# Side-chain edits in a minibinder against an RNase H domain protein

The target is an RNase H type-1 domain-containing protein from Candidatus Levybacteria.

Target sequence: MENSKTFMIYADGGARGNPGPAAYGFVIYDEQGSKVYEEGSAMGNATNNVAEYSAVVAALKYLVSSIQYPVSSIKFILDSKLVTEQLSGNWKIKNENLRNLYFTIKELEQKIGAKFIYSAVPREQNQEADRLVNAALDANLVEGS

Starting binder sequence: DAFTRLMEAIAEFFDQYRRRSMSLADLINDAEILIDEAKDLIAKLKAAGGSGRDRRYIRRLRVQLRRLRRAHRRLKREQ

Structure prediction before any mutation:
Amino acid sequence: MENSKTFMIYADGGARGNPGPAAYGFVIYDEQGSKVYEEGSAMGNATNNVAEYSAVVAALKYLVSSIQYPVSSIKFILDSKLVTEQLSGNWKIKNENLRNLYFTIKELEQKIGAKFIYSAVPREQNQEADRLVNAALDANLVEGS
Amino acid sequence: DAFTRLMEAIAEFFDQYRRRSMSLADLINDAEILIDEAKDLIAKLKAAGGSGRDRRYIRRLRVQLRRLRRAHRRLKREQ
């Protein structure tokens, strides 16, 4: 990977049940449009919103550990307008678990030091992240954890 | 603007609600947040002096607020 001043990150989370088996997924693209990294991971029982926030945490942790040069801008693409408004600081976060994840996200943002943009798209435009979530959920069912 | 963003989020909520593509707990939580944000925006628009555009926004938000409250009550009964 060549040094990139910007990244675009598609992220998603989901759960099967309320709460139920949950997973997150994300795909990172550099400024040339090349895929840098992708990950899907089961996370045990959680709600959909916890899984979506966890996808953002996981992507940021990857960047902190793996990108050792200055980054100017990072754009997250999610399929929830409510979550993007909350992560942008525009709307309240009432749930204590989500609030804790929000603060973790903001700490990681500070470590990276880039400009962060959170943007929502229709679900059909977030298919790679959704695929990673579903693959992780399907794999977890087979393992019987 | 704030009105457009809120209307988009409300539309997305009802799509997820209709499809039941989110957990019951998440739908309840999201409805409560959207109700609060709609109430807050109505209050801000009223305080701003009531332009014709603002009055149209308030009317539309009141329609959505009634829909959100109805959906929220239904979701709570299912819980």
């Amino acid at each position: 990977m060549e040094n990139s001043k910007t990244f675009m990150i598609y992220a998603d989370g989901g759960a099967r049940g309320n709460p139920g088996p949950a997973a997150y997924g994300f795909v990172i693209y550099d400024e040339q449009g090349s895929k840098v990294y992708e990950e899907g991971s089961a996370m045990g029982n959680a709600t959909n919103n916890v899984a979506e926030y966890s996808a953002v945490v996981a992507a940021l942790k990857y960047l902190v550990s793996s990108i050792q040069y200055p980054v100017s801008s990072i754009k997250f693409i999610l399929d929830s307008k409510l979550v993007t408004e909350q992560l942008s600081g525009n709307w309240k976060i009432k749930n204590e678990n989500l609030r804790n994840l929000y603060f973790t996200i903001k700490e990681l943002e500070q470590k990276i030091g880039a400009k962060f943009i959170y943007s929502a798209v229709p679900r059909e435009q977030n298919q790679e992240a959704d695929r990673l979530v579903n693959a992780a959920l399907d794999a977890n069912l087979v393992e019987g954890s | 603007d704030a009105f457009t963003r809120l209307m988009e989020a409300i539309a997305e909520f009802f799509d997820q609600y209709r499809r039941r593509s989110m957990s019951l707990a998440d739908l309840i939580n999201d409805a409560e947040i959207l109700i609060d944000e709609a109430k807050d925006l109505i209050a801000k628009l009223k305080a701003a002096g009531g332009s014709g555009r603002d009055r149209r926004y308030i009317r539309r938000l009141r329609v959505q607020l009634r829909r959100l409250r109805r959906a929220h009550r239904r979701l709570k009964r299912e819980q």

All structures and binding effects described here are predicted by computation rather than measured in a laboratory.

## The binder helices facing target Lys81, Trp91 and Asn49

The first mutant, Ala9Glu in binder helix 1, is strongly disfavored by the calculation relative to the parent, meaning the best design so far. Ala9 nestles against target Lys81 and Trp91, whereas the mutant cannot be placed reliably on the target. Glutamate probably brings too much bulk and charge to a spot that suits a methyl group.

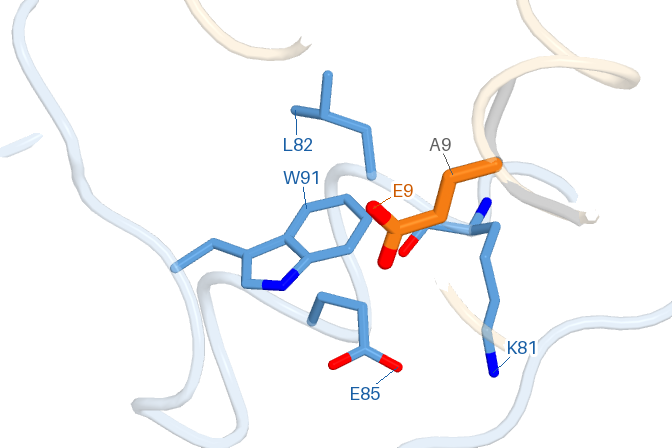
Ala9Glu overlaid on the parent's pose, with the old side chain gray, the new one orange, and target Lys81, Leu82, Glu85 and Trp91 blue. These views use one predicted model apiece and draw its polar contacts as dashes; the description keeps to bonds found in a majority of the models.

Asp26Asn, in helix 2, underperforms in silico. Asp26 hydrogen-bonds to target Thr47 and to the backbone of target Asn48 and Asn49; the mutant's binding geometry is uncertain. Asparagine has nearly the same shape but no charge, which suggests that this backbone, at the start of a target helix, prefers a carboxylate.

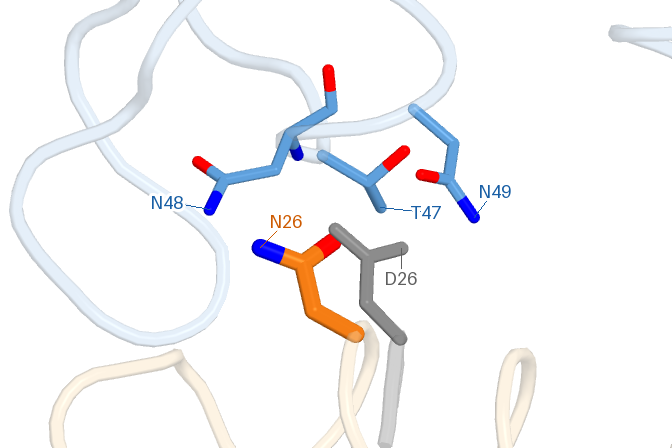
Asp26Asn beside target Thr47, Asn48 and Asn49.

Combining Arg5Lys in helix 1 with Glu37Trp in helix 2 is expected to give a much weaker binder. Arg5 rests on target Lys81 and forms a salt bridge with target Glu85, while Glu37 lies against target Trp91 and hydrogen-bonds to the target's Lys92 backbone. No dependable complex emerges, and either lysine's shorter reach or tryptophan's bulk could be responsible.

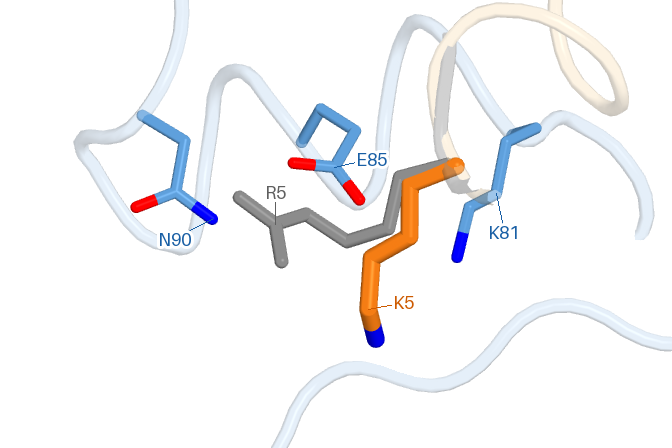
Arg5Lys overlaid on the parent's pose, with target Lys81, Glu85 and Asn90.

The helix 1 mutant Glu8Trp with Glu12Trp underperforms by a wide margin in silico. In the parent, Glu8 pairs with the charge of target Lys81, and Glu12 hydrogen-bonds to that residue's backbone while touching target Ser80. Large rings may crowd this polar patch, though their placement is unresolved.

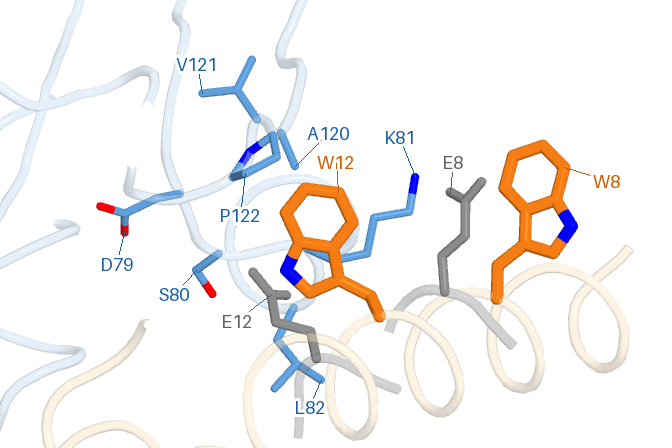
Glu8Trp and Glu12Trp with target Asp79, Ser80, Lys81, Leu82, Ala120, Val121 and Pro122.

The calculation heavily disfavors Asp26Glu with Asp30Leu, a turn apart on helix 2. Asp30 hydrogen-bonds to target Asn49 and leans on target Leu82. Leucine's side chain cannot make that bond, and the longer glutamate may overshoot the backbone that Asp26 engages. The mutant yields no trustworthy arrangement to check either idea.

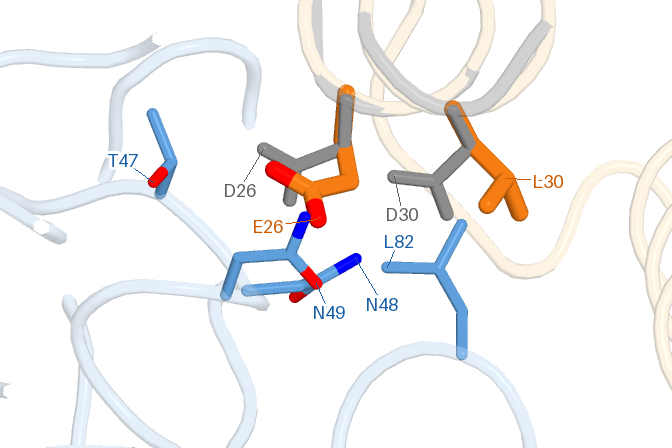
Asp26Glu and Asp30Leu overlaid on the parent's pose, with target Thr47, Asn48, Asn49 and Leu82.

A mutant carrying Asp30Thr and Glu37Leu is expected to be a far weaker binder. Its contacts cannot be assigned, but threonine may fall short of target Asn49, and leucine lacks the carboxylate that Glu37 offers the target's Lys92 backbone. The two effects cannot be separated.

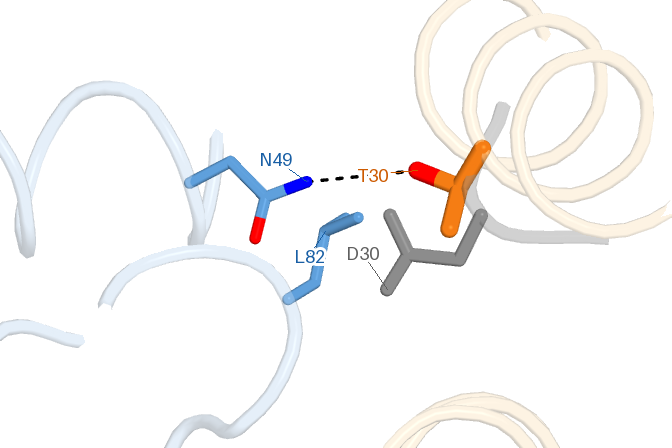
Asp30Thr near target Asn49 and Leu82.

Arg5Leu together with Ala25Lys, early in helix 2, greatly underperforms in silico. Leucine cannot keep the salt bridge to target Glu85, and lysine adds length and positive charge where the backbone of Ala25 hydrogen-bonds to target Asn18. Either might explain why the mutant finds no convincing fit.

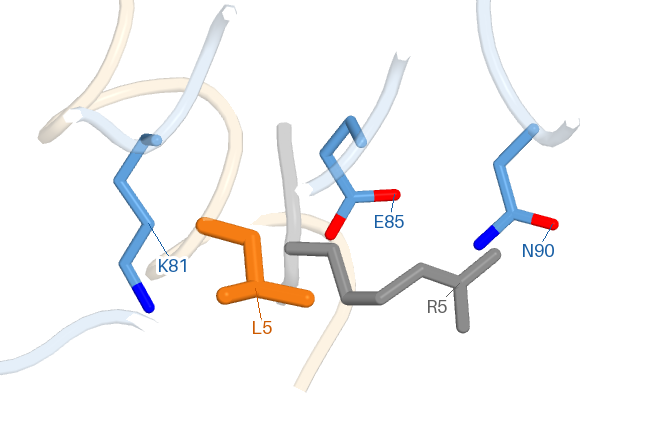
Arg5Leu near target Lys81, Glu85 and Asn90.

## The binder's acidic side chains

Glu32Asp with Glu37Trp, both in helix 2, is disfavored by the calculation. Glu32 only grazes target Lys94, so suspicion falls more on losing the bond between Glu37 and the target's Lys92 backbone. That remains an inference, since the mutant's position on the target is unclear and Glu37Trp is not tested alone.

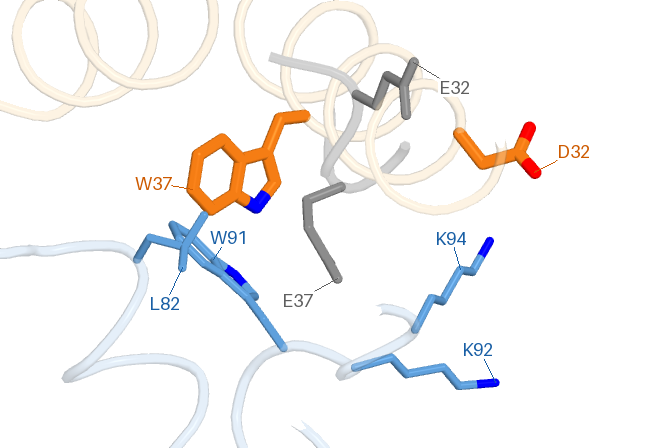
Glu32Asp and Glu37Trp with target Leu82, Trp91, Lys92 and Lys94.

Pairing Glu8Gln with Asp26Thr is expected to weaken binding sharply. Each edit removes a negative charge, one from the salt bridge with target Lys81 and the other from the hydrogen bonds around target Thr47 to Asn49. The new contacts are unknown, but the result agrees with a preference for aspartate at binder position 26.

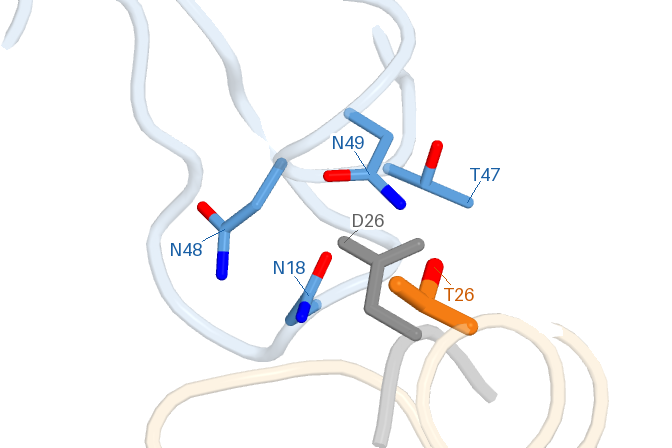
Asp26Thr with target Asn18, Thr47, Asn48 and Asn49.

## Around target Leu82, Asn48 and Ser80

Ile33Ala, midway along helix 2, performs about as well as the parent in silico and is not kept. Alanine still touches target Leu82, so a large side chain seems unnecessary here. Other contacts shift both ways: binder Asp26 trades its hydrogen bond to target Thr47 for one to Asn48, binder Ala25 settles against target Asn18, and binder Arg5 and Leu34 ease away from target Lys81 and Leu82, respectively.

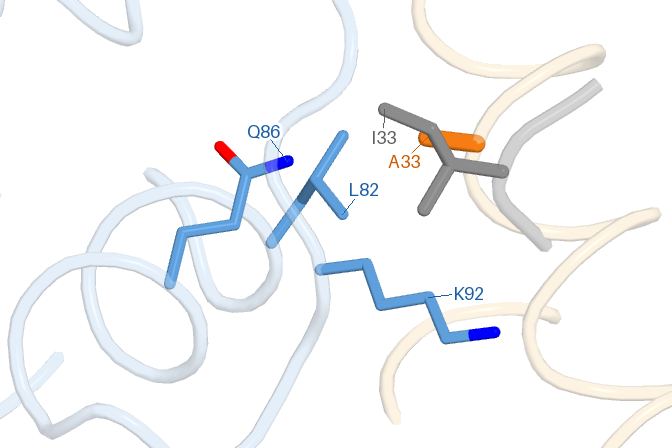
Ile33Ala beside target Leu82, Gln86 and Lys92.

Met22Ser, in the loop before helix 2, combined with Asp26Asn is strongly disfavored by the calculation. Met22 only brushes target Asn48 and Asn49, and the mutant has no well-defined binding mode. The drop exceeds that of Asp26Asn alone, suggesting an added cost from Met22Ser that such faint contacts do not explain.

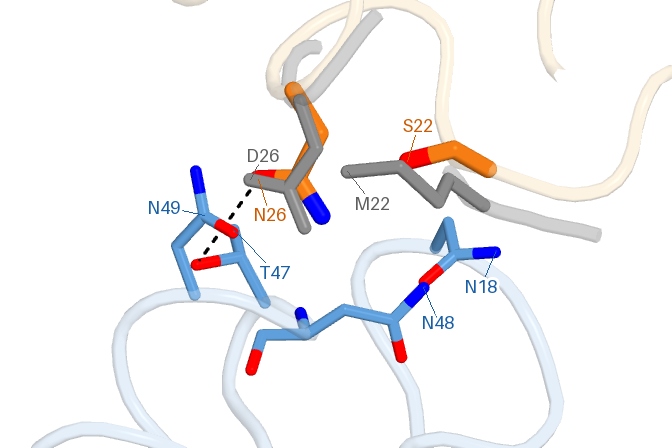
Met22Ser and Asp26Asn with target Asn18, Thr47, Asn48 and Asn49.

Glu12Gln, in helix 1, far outperforms the parent in silico and becomes the new parent. Glutamine stays against target Ser80, keeps the hydrogen bond to the target's Lys81 backbone, and adds one to the backbone of target Asp79. An amide can donate as well as accept hydrogen bonds, which probably suits this stretch better than a carboxylate that only accepts them.

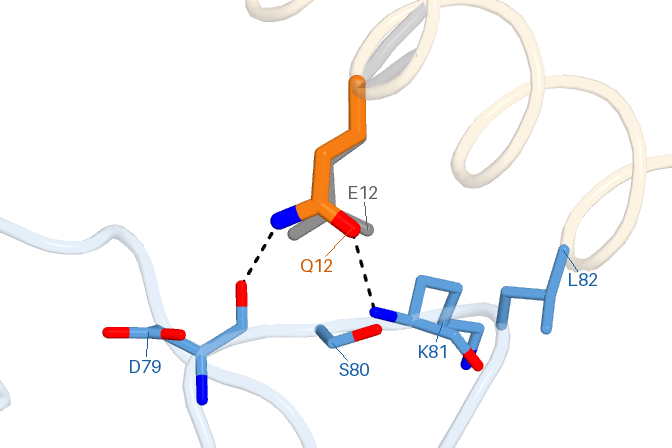
Glu12Gln with target Asp79, Ser80, Lys81 and Leu82.

On this parent, Leu34Lys in helix 2 is expected to make a much weaker binder. Leu34 sits against target Leu82 and Trp91, and the lysine mutant cannot be positioned with confidence. Burying a charge on this hydrophobic patch is the likely cost.

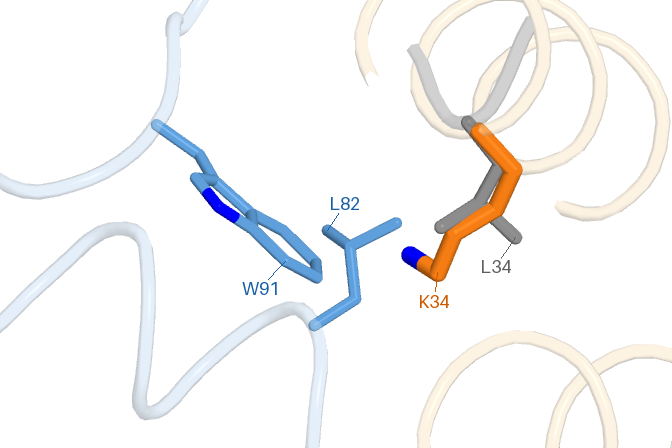
Leu34Lys overlaid on the parent's pose, with target Leu82 and Trp91.

The calculation favors Ala25Glu with Ile33Val, and both edits are carried forward. Ala25 scarcely reaches target Asn18 in the current parent, whereas glutamate extends to lie against target Thr47. Valine retains isoleucine's contacts with target Leu82 and Lys94. The new Thr47 contact is a plausible source of the gain, but neither edit is isolated.

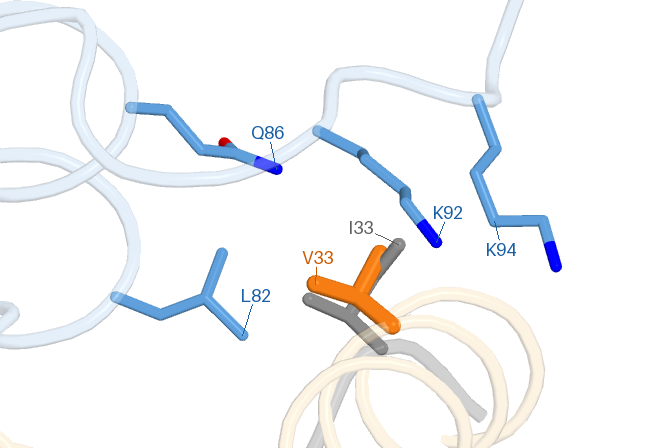
Ile33Val beside target Leu82, Gln86, Lys92 and Lys94.

Leu34Arg underperforms severely in silico. Leucine's fit against target Leu82 and Trp91 gives way to an ill-defined complex. As with lysine, a long, positively charged side chain appears unsuited to this nonpolar surface.

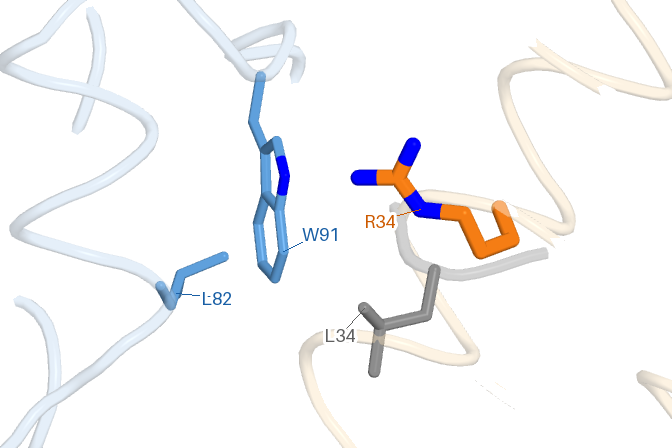
Leu34Arg next to target Leu82 and Trp91.

## The target loops at Asn95, Lys92 and Asp79

Asn29Asp in helix 2 with Glu78Gln in helix 3 is expected to be a stronger binder, and this mutant takes over as parent. Asn29 merely skims target Asn49, Lys94, Asn95 and Leu98, while aspartate rests on Asn95 and hydrogen-bonds to it. Binder Glu25 gains a bond to the same residue. Binder position 78 makes no lasting target contact before or after, so Asn29Asp is the likelier contributor, though it is not tested alone.

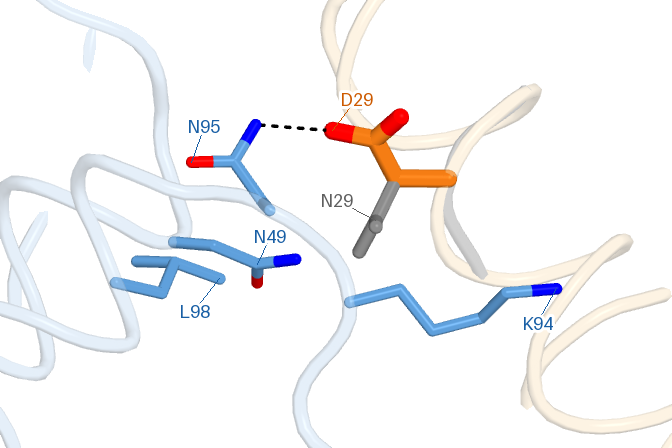
Asn29Asp with target Asn49, Lys94, Asn95 and Leu98.

Asp40Glu in helix 2 with Ile58Arg in helix 3 leaves predicted binding essentially unchanged, so the parent stays. Either acid forms a salt bridge with target Lys92, perhaps because the flexible lysine accommodates both lengths. Neither residue at binder position 58 engages the target consistently.

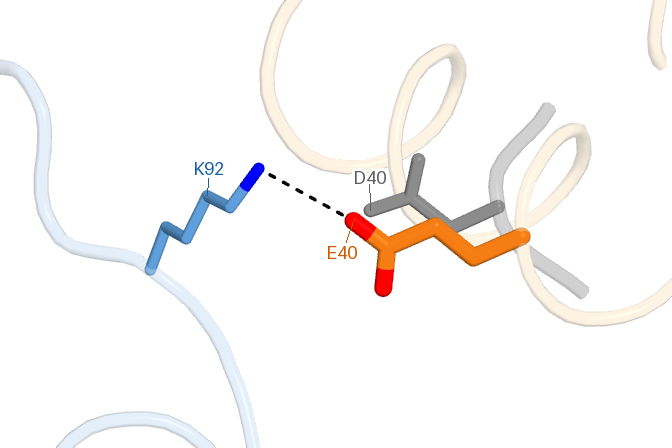
Asp40Glu beside target Lys92.

Gln12Gly with Glu25Arg is heavily disfavored by the calculation. Glycine gives up the bonds to the backbone of target Asp79 and Lys81, and arginine leaves target Thr47 and Asn95 for a glancing contact with target Asn18. The salt bridge from binder Glu8 to target Lys81 also disappears. Both edits probably contribute.

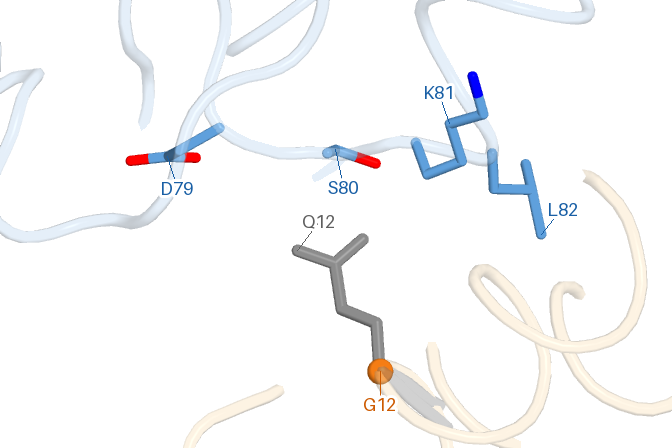
Gln12Gly with target Asp79, Ser80, Lys81 and Leu82.

## The interface as a whole

The best design carries Glu12Gln, Ala25Glu, Asn29Asp, Ile33Val and Glu78Gln. Its interface is modelled with confidence, and it is expected to be a far stronger binder than the starting design.

Final binder sequence: DAFTRLMEAIAQFFDQYRRRSMSLEDLIDDAEVLIDEAKDLIAKLKAAGGSGRDRRYIRRLRVQLRRLRRAHRRLKRQQ

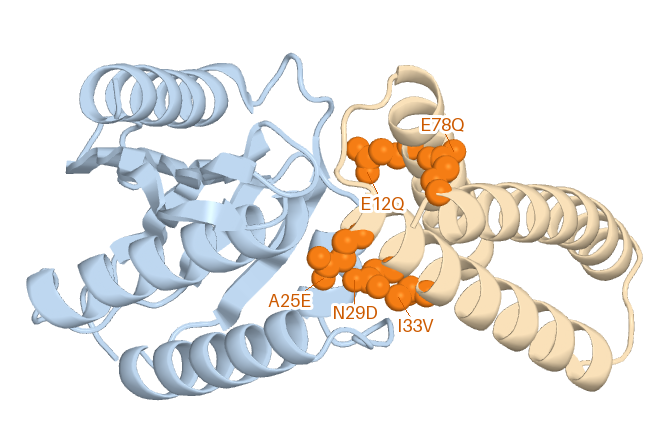
The final complex, with the target pale blue, the binder pale orange and the side chains that differ from the start as orange spheres.

On binder helix 1, the predictions favor glutamine at position 12 to bond with the backbone of target Asp79 and Lys81, and a small residue at 9 against target Lys81 and Trp91. Binder Arg5 and Glu8 complement the charges of target Glu85 and Lys81.

On helix 2, they favor aspartate at 26 for target Thr47 to Asn49, and leucine at 34 for target Leu82 and Trp91. Paired edits give less direct support to acids at binder positions 25 and 29 near target Asn95, at 30 near target Asn49, and at 37 by the target's Lys92 backbone. Binder Asp36 and Asp40 meet target Lys94 and Lys92. Binder position 40 appears to accept either acid, and 33 tolerates smaller nonpolar residues.

The predictions argue against glutamate at binder position 9, positive charge at 34 and loss of the charge at 26. With less certainty, because these edits come in pairs, they also disfavor tryptophan or glycine at 12, basic residues at 25, and replacing binder Arg5, Glu8, Met22, Asp30 or Glu37.